The target was a type II toxin-antitoxin system RelE/ParE family toxin from Archaea, possibly a single domain of it.

Target sequence: MWELKETEEFEVQFHRLSGDIQERFEEQFKQVQEDPYSIGKPLGYKWFRELKNGGIRVYYLIYDEQVLVLFVGTSDKKNQQTVINIIKHNLKMFKDFIEKGEKKL

Starting nanobody, numbered sequentially along the chain: QVQLVESGGSLVQPGGSLRLSCAASGRTDGIYSMGWFRQAPGKEREFVAAIRWSDGKTNYADSAKGRFTLSRDNTKNTVYLQMNSLKPDDTAVYYCAAAILAFNSYYESLYAYWGQGTQVTVSS

Backbone model:
């Protein structure tokens, strides 16, 4: 079973979604936890995927070695490409985060 | 899609105060947080402070804690950075930035939109 990891920022944003949308995603999160490759649309890489409900996307990265899924954000349709581009630009930072934790200032 | 305009940068003496403003316009409904970064000549740009749009939670770099206060006016899509007890080391161009990815407020590469910068100079 895969570990699901998120930030406080993701959790805050997710819980502002409508209750119906949250419930639909939460069912999909159970499937991600069982096999993150069996669900979600791949976004150029099979380890970078989106879930979609009601016009809202949730993005996740799969780390095979750690048996871990990182939720990296949500978006609507209008912001989808911008968010995908930001995530793709930051893949090294996300990997450092899951290996070393959040950078201190 | 989102335009950010900073204002308020000036020349001040050590120990002085300044208030920076950043107004967001355009398609602002996706903004998750807004932050301030600064870049001194010959140095890398560094995080100063960020505010989460939904609940107003603030985070500060250690260099800003106790001296700088970040606030927002929800009705105007504007954030303010009140800078007190300014030191020569605070001399930099200050950039406002907006994030639409709800992950973290410290990493500049997660910010999608940037202002042009406003110069702050602290000198005798």
């Amino acid at each position: 079973m895969w570990e699901l990891k998120e930030t406080e920022e993701f959790e805050v944003q997710f819980h502002r979604l409508s209750g119906d949308i949250q419930e639909r995603f939460e069912e999909q999160f159970k499937q991600v936890q069982e096999d993150p490759y069996s669900i979600g649309k791949p976004l150029g890489y099979k380890w970078f995927r989106e879930l979609k409900n009601g016009g809202i996307r949730v993005y996740y990265l799969i780390y095979d070695e750690q048996v871990l899924v990182l939720f990296v954000g949500t978006s609507d349709k209008k912001n989808q490409q911008t968010v995908i581009n930001i995530i793709k630009h930051n893949l090294k930072m996300f990997k450092d985060f899951i290996e070393k934790g959040e950078k201190k200032l | 899609q989102v335009q950010l305009v900073e204002s308020g940068g000036s020349l001040v003496q050590p120990g002085g105060s300044l208030r920076l403003s950043c107004a967001a316009s355009g398609r602002t409904d996706g903004i998750y947080s807004m932050g301030w970064f600064r870049q001194a000549p010959g140095k890398e740009r560094e995080f100063v402070a960020a505010i989460r749009w939904s609940d107003g939670k603030t985070n500060y770099a250690d260099s800003a804690k106790g001296r700088f206060t970040l606030s927002r006016d929800n009705t105007k899509n504007t954030v303010y950075l009140q800078m007190n007890s300014l030191k020569p080391d605070d001399t930099a161009v200050y950039y406002c930035a907006a994030a639409i990815l709800a992950f973290n407020s410290y990493y500049e590469s997660l910010y999608a939109y940037w202002g042009q910068g406003t110069q702050v100079t602290v000198s005798s």

All structures and effects on binding are a prediction model's estimates, presumably reasonable but not measured.

## Candidate 1

The starting nanobody served as the first template, meaning the best design so far. With threonine in place of Gly30 in CDR1, predicted binding was much weaker. Glycine had only grazed the target's Asn79, and threonine packed against it, but the binder's Arg27 came near the like-charged target Lys78, and its Tyr106 lost contact with target Glu102. The loop may have needed the backbone freedom of glycine. The mutation was dropped.

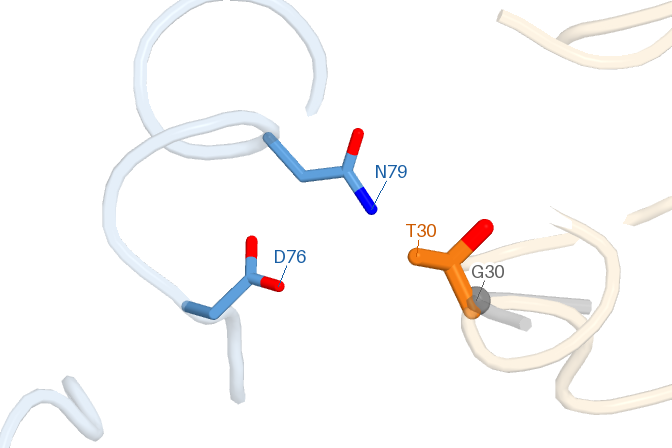
Threonine (orange) in place of Gly30 (gray), with target residues Asp76 and Asn79 (blue). Each close-up shows one of several predicted models, with close polar atoms joined by dashes; the discussion ignores those that don't recur across predictions.

## Candidate 2

Phenylalanine in place of Tyr32, also in CDR1, left predicted binding essentially unchanged. The ring still lay against the target's Glu9 and Gln13, although the hydrogen bond to the Glu9 backbone was gone. The tyrosine hydroxyl therefore seemed to contribute little. The template kept its tyrosine.

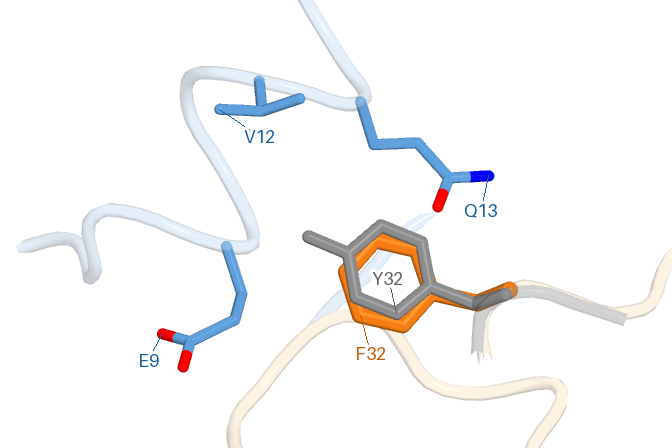
Phenylalanine in place of Tyr32, with target Glu9, Val12 and Gln13.

## Candidate 3

Phenylalanine in place of Leu101 in CDR3 gave a far lower predicted affinity. Leucine had rested on the target's Ile87, whereas the mutant could not be placed on the target with confidence. The contacts offered no explanation, since both side chains are hydrophobic, and the template stood.

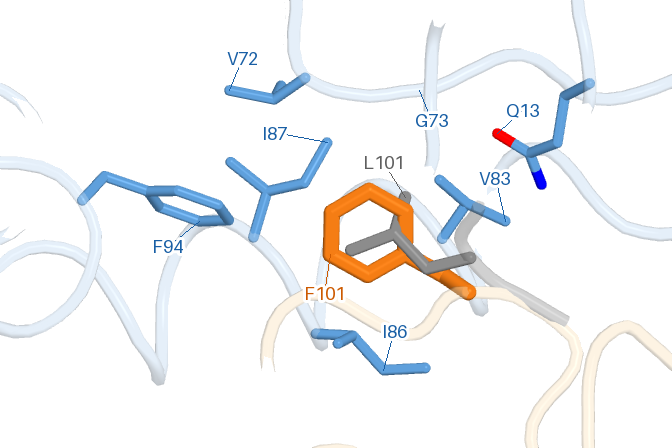
Phenylalanine in place of Leu101, with target residues including Val72, Val83, Ile86 and Ile87.

## Candidate 4

With glutamate in place of Tyr107 in CDR3, predicted binding was improved. Tyrosine had packed against the target's Met93 and Lys103 and made a hydrogen bond to the Lys103 backbone. Glutamate kept the Met93 contact and formed a salt bridge with Lys103. Pairing with a charge at the target's lysine-rich C-terminal end probably outweighed the loss of the ring and of the contact between binder Tyr106 and target Glu102. This candidate became the template.

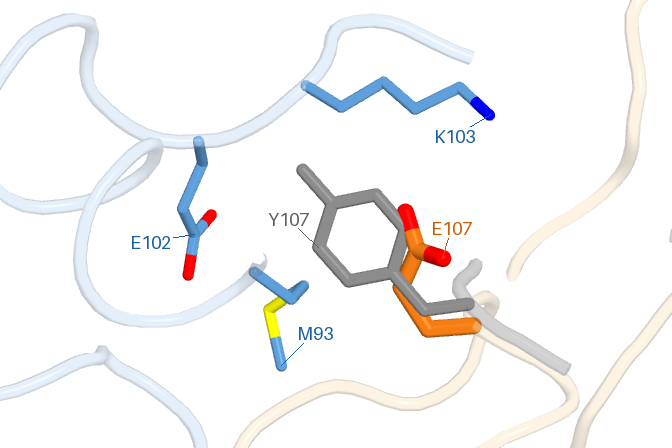
Glutamate in place of Tyr107, with target Met93, Glu102 and Lys103.

## Candidate 5

A candidate with valine in place of Tyr32 was expected to be a much weaker binder. Valine still touched the target's Glu9 and Gln13 but could not hydrogen-bond to Glu9. Among other shifts, the binder's Ala102 lost its backbone hydrogen bond to target Phe10, and its Phe47 left target Leu105. Because phenylalanine had been tolerated, the missing ring was a likelier cause than the missing hydroxyl. Valine was not retained.

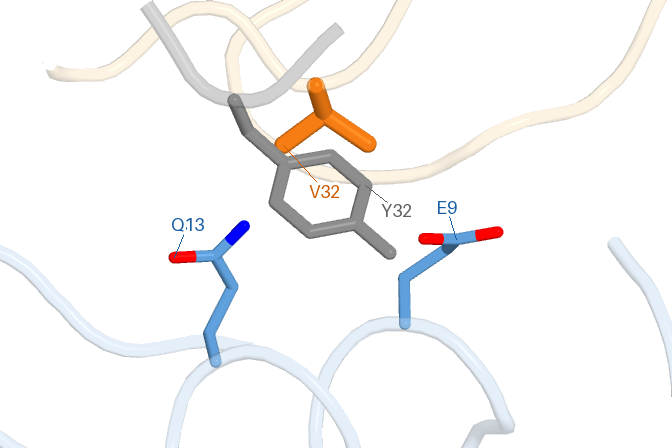
Valine in place of Tyr32, with target Glu9 and Gln13.

## Candidate 6

Phenylalanine in place of Ala102 in CDR3 sharply reduced predicted binding. Alanine had sat against the target's Gln13, near enough for a backbone-to-backbone hydrogen bond with target Phe10. No reliable binding arrangement emerged for the mutant, plausibly because so close an approach left no room for a ring. Alanine stayed.

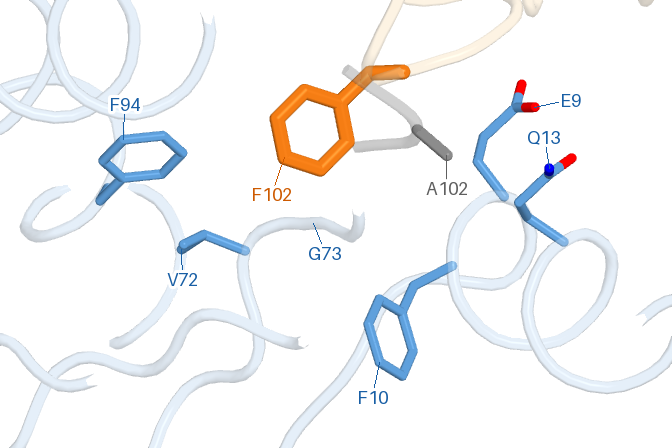
Phenylalanine in place of Ala102, overlaid on the template's pose, with target residues including Glu9, Phe10 and Gln13.

## Candidate 7

For glutamate in place of Ser109 in CDR3, predicted affinity was much lower. Serine had hydrogen-bonded to the target's Asn90 through both its backbone and its side chain, while the mutant's position on the target was uncertain. A longer, charged side chain probably could not reproduce that short-range pairing. The template was unchanged.

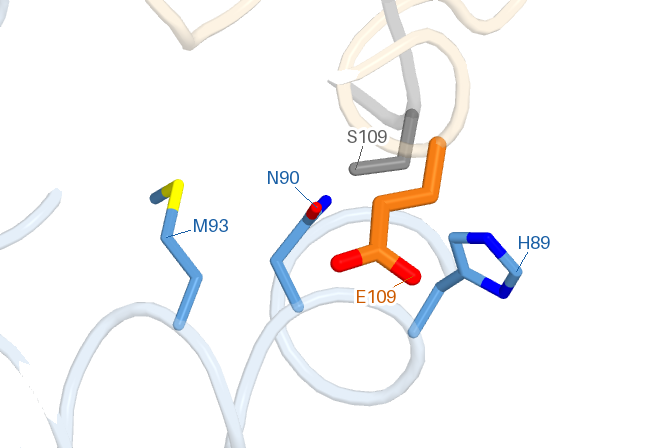
Glutamate in place of Ser109, with target His89, Asn90 and Met93.

## Candidate 8

Tryptophan in place of Leu110 in CDR3 made predicted binding far weaker. Leucine had packed against Asn90 and Met93 on a target helix, and the tryptophan variant yielded no dependable complex. The rigid indole may have been too bulky for that surface, so leucine remained.

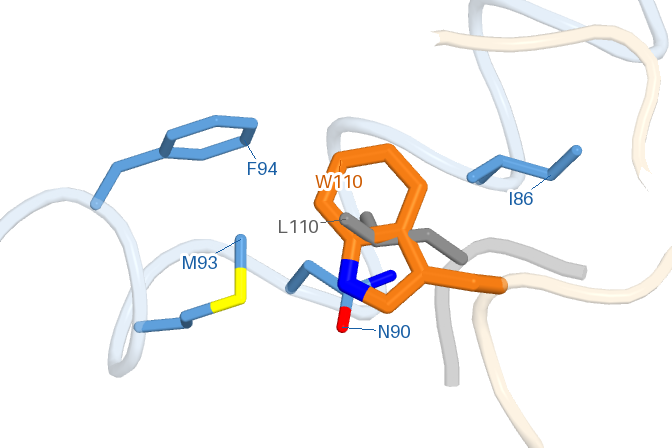
Tryptophan in place of Leu110, with target Ile86, Asn90, Met93 and Phe94.

## Candidate 9

Phenylalanine in place of Leu101 was tried again, now alongside Glu107, and predicted affinity was higher. Leucine had touched the target's Gly73 and Ile87; the ring also reached Val72, Val83 and Ile86, apparently filling a hydrophobic patch between strand and helix more completely. The binder's Asp29 no longer lay near the like-charged target Asp76, although the salt bridge from binder Lys57 to target Glu8 and the backbone bond from binder Ala102 to target Phe10 were lost.

Only position 107 distinguished this candidate from candidate 3, and the contacts did not explain the reversal. It may have reflected a dependence on Glu107 or variability in the prediction. The double mutant became the template.

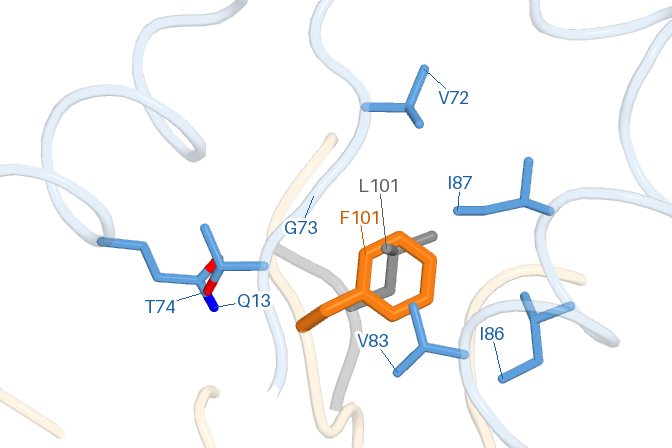
Phenylalanine in place of Leu101, with target residues including Val72, Gly73, Val83, Ile86 and Ile87.

## Candidate 10

Valine in place of Tyr32 was repeated on the new template, where predicted binding was again greatly reduced. Like tyrosine, valine touched the target's Gln13, but binder Ala102 lost its own contact with Gln13 and binder Phe103 lost its backbone hydrogen bond to target Thr7. New salt bridges from the binder's Arg52 and Lys57 to target Glu8 did not compensate. The ring at position 32 may have helped to brace CDR3, and tyrosine was kept.

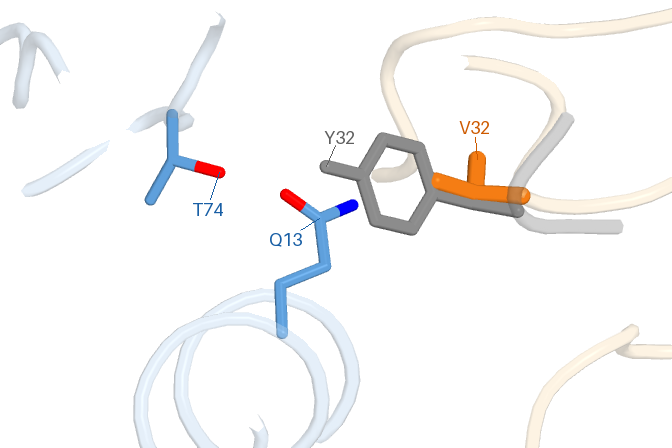
Valine in place of Tyr32, with target Gln13 and Thr74.

## Candidate 11

With glutamine in place of Tyr32, the nanobody was expected to be a far weaker binder. Tyrosine had packed on the target's Gln13, whereas the mutant had no well-defined position. A flexible amide was apparently a poor substitute for a flat ring, and it was not adopted.

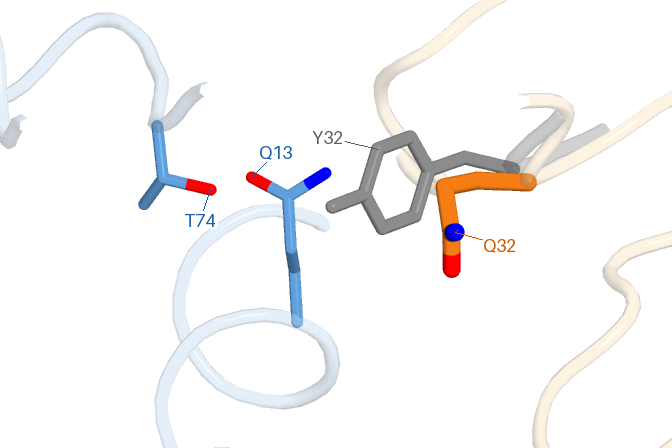
Glutamine in place of Tyr32, overlaid on the template's pose, with target Gln13 and Thr74.

## Candidate 12

Phenylalanine in place of Leu110 led to much lower predicted affinity. The ring kept leucine's contacts with the target's Asn90 and Met93 and added Ile86 and Phe94. Elsewhere, the binder's Arg52 and Lys57 paired with target Glu8, but its Asp29 lost a salt bridge to target Lys78, while its Phe47 and Ala102 left target Leu105 and Glu9, respectively. Accommodating the ring may have shifted the whole nanobody, so that extra local packing came at a wider cost. The template was retained.

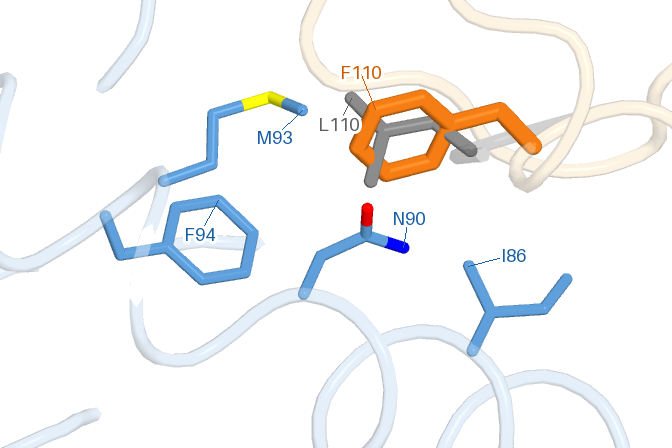
Phenylalanine in place of Leu110, with target Ile86, Asn90, Met93 and Phe94.

## Candidate 13

Predicted binding with leucine in place of Phe103 in CDR3 was much weaker. Phenylalanine had occupied a largely hydrophobic pocket formed by the target's Thr7, Leu70, Val72, Met93, Phe94 and Phe97, with a backbone hydrogen bond to Thr7. The mutant could not be docked convincingly, suggesting that hydrophobicity without the ring's size and shape was insufficient. The mutation was discarded.

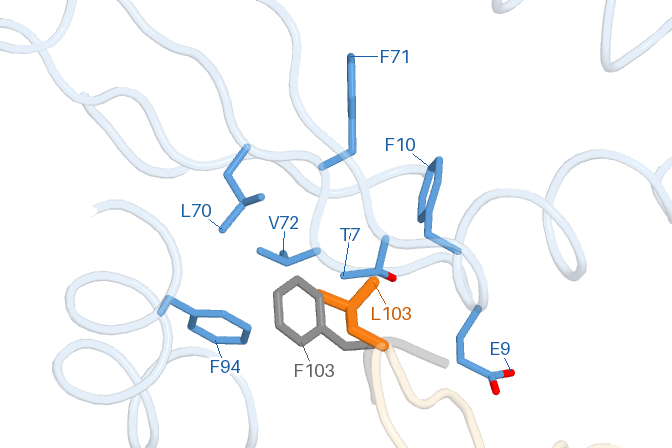
Leucine in place of Phe103, overlaid on the template's pose, with target residues including Thr7, Leu70, Val72 and Phe94.

## Candidate 14

Arginine in place of Tyr32 lowered predicted affinity substantially. No trustworthy complex was obtained to show what replaced tyrosine's packing on the target's Gln13. As with valine and glutamine, the result pointed to a need for an aromatic ring, and the template stood.

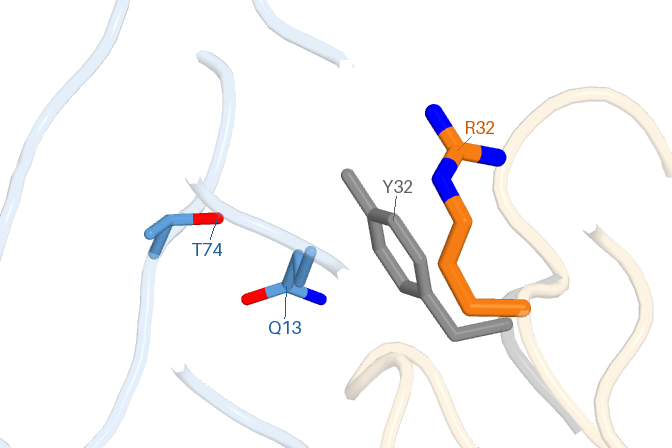
Arginine in place of Tyr32, overlaid on the template's pose, with target Gln13 and Thr74.

## Candidate 15

Tyrosine in place of Asn104 in CDR3 produced a candidate expected to be a much weaker binder. Asparagine had only brushed the target's Glu9 and Met93, and the mutant's placement was unreliable. Such light contacts did not account for the loss, though a large ring might have disturbed the loop beside the binder's Phe103. Asparagine was kept.

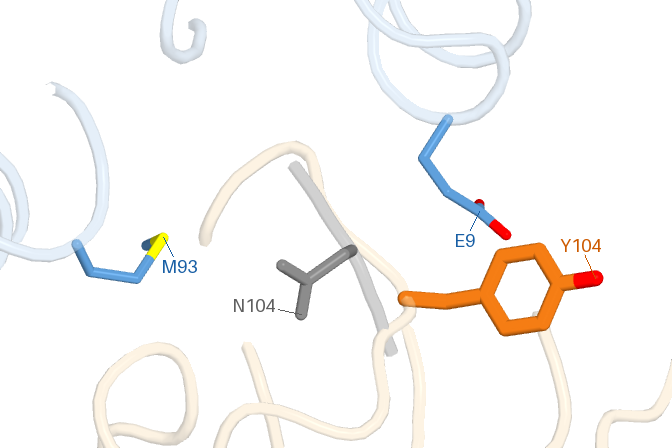
Tyrosine in place of Asn104, overlaid on the template's pose, with target Glu9 and Met93.

## Candidate 16

With leucine in place of Arg27 in CDR1, predicted binding was strongly reduced. Arginine had made only glancing contact with the target's Lys78, and removing a positive charge there might have seemed harmless. The mutant nevertheless had no clear binding position, which the contacts left unexplained. It was set aside.

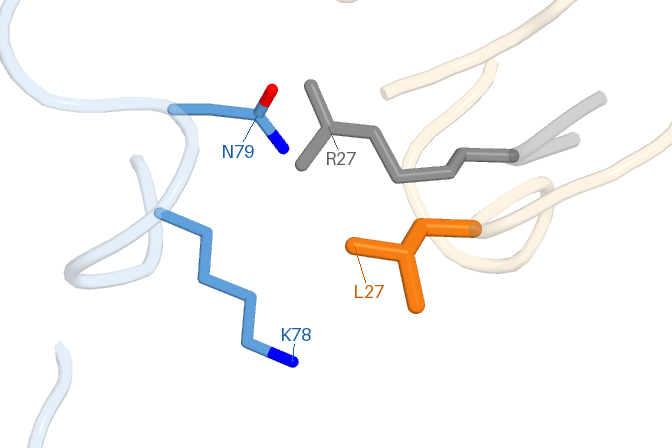
Leucine in place of Arg27, with target Lys78 and Asn79.

## Candidate 17

Predicted affinity for tyrosine in place of Phe103 was far lower. Phenylalanine had fitted among the target's Leu70, Val72, Met93, Phe94 and Phe97, whereas the tyrosine variant gave no credible complex. The added hydroxyl was probably hard to accommodate in this nonpolar pocket. Together with the leucine result, this suggested a close match to phenylalanine, which stayed.

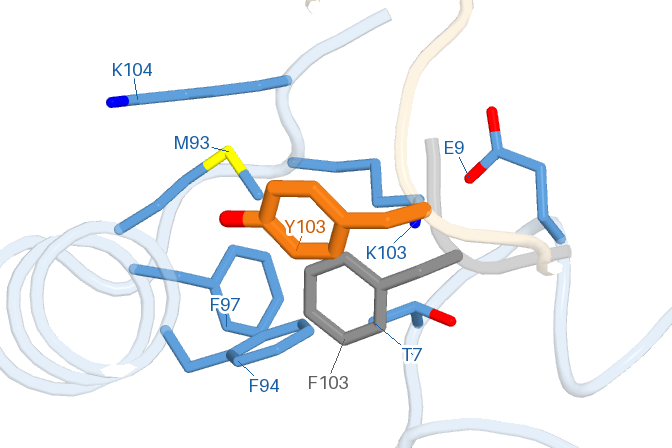
Tyrosine in place of Phe103, with target residues including Thr7, Met93, Phe94 and Phe97.

## Candidate 18

Tyrosine in place of Phe101 left predicted binding much weaker. Phenylalanine had covered the target's Val72, Gly73, Val83, Ile86 and Ile87, but the mutant could not be positioned with any certainty. Those nonpolar side chains offered no hydrogen-bond partner, so burying a hydroxyl was likely costly. The template kept phenylalanine.

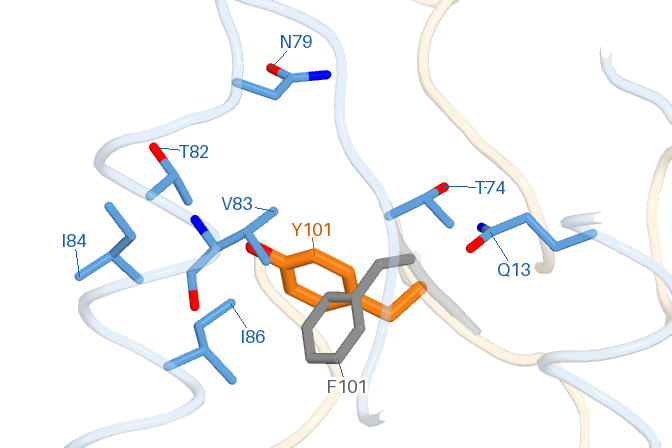
Tyrosine in place of Phe101, overlaid on the template's pose, with target residues including Thr82, Val83 and Ile86.

## Candidate 19

With arginine in place of Leu110, predicted binding was greatly reduced. Leucine's packing on the target's Asn90 and Met93 gave way to a poorly defined complex. Arginine brought a charge to a mostly nonpolar surface and, like tryptophan and phenylalanine, exceeded leucine in size, which may have been their shared problem. It was not carried forward.

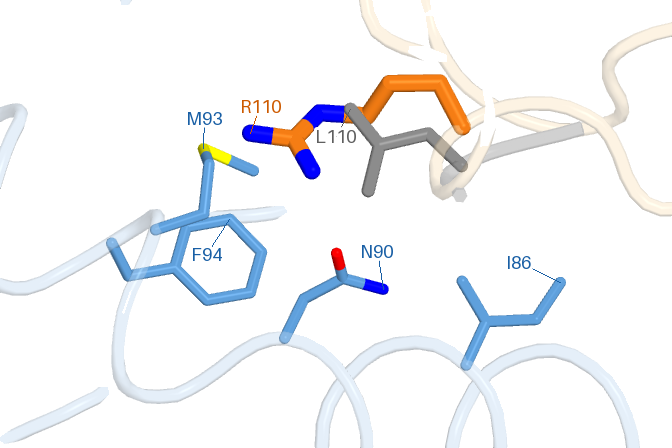
Arginine in place of Leu110, overlaid on the template's pose, with target Ile86, Asn90, Met93 and Phe94.

## Final design and target preferences

The best design was candidate 9, with glutamate in place of Tyr107 and phenylalanine in place of Leu101. Its predicted binding was far stronger than that of the starting nanobody, and its interface was modelled with confidence.

Final sequence: QVQLVESGGSLVQPGGSLRLSCAASGRTDGIYSMGWFRQAPGKEREFVAAIRWSDGKTNYADSAKGRFTLSRDNTKNTVYLQMNSLKPDDTAVYYCAAAIFAFNSYEESLYAYWGQGTQVTVSS

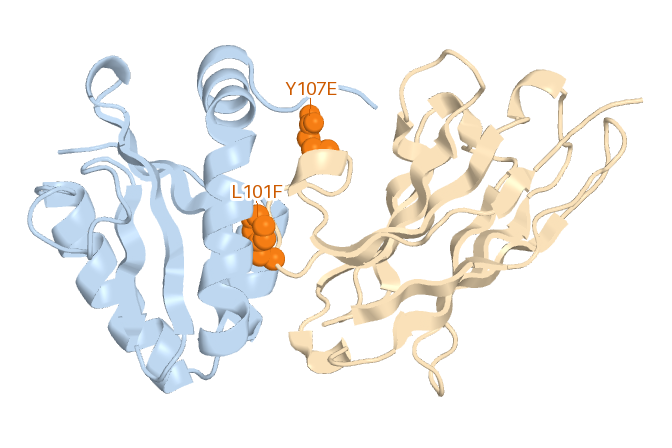
The final complex, with the target in pale blue, the binder in pale orange and the side chains of Phe101 and Glu107 as orange spheres.

The predictions favored an interface carried by CDR3. Binder position 103 called for phenylalanine in the pocket around target Leu70, Val72, Phe94 and Phe97. Phenylalanine was also preferred at 101, against target Val72, Val83, Ile86 and Ile87, though only in the presence of Glu107, which paired with target Lys103. Compact side chains were favored nearby: alanine at 102 against target Gln13, serine at 109 for hydrogen bonds to target Asn90, and leucine at 110 on target Met93. In CDR1, position 32 appeared to need an aromatic ring beside target Gln13, with the hydroxyl dispensable in the starting design.

The predictions argued against hydroxyls on the rings at binder positions 101 and 103, a smaller side chain at 103, larger ones at 102, 104, 109 and 110, and nonaromatic residues at 32. They also favored keeping Arg27 and Gly30 despite their slight contact with the target. Added packing at one position was not enough to improve predicted binding when contacts elsewhere were lost in exchange, as with threonine at 30 and phenylalanine at 110.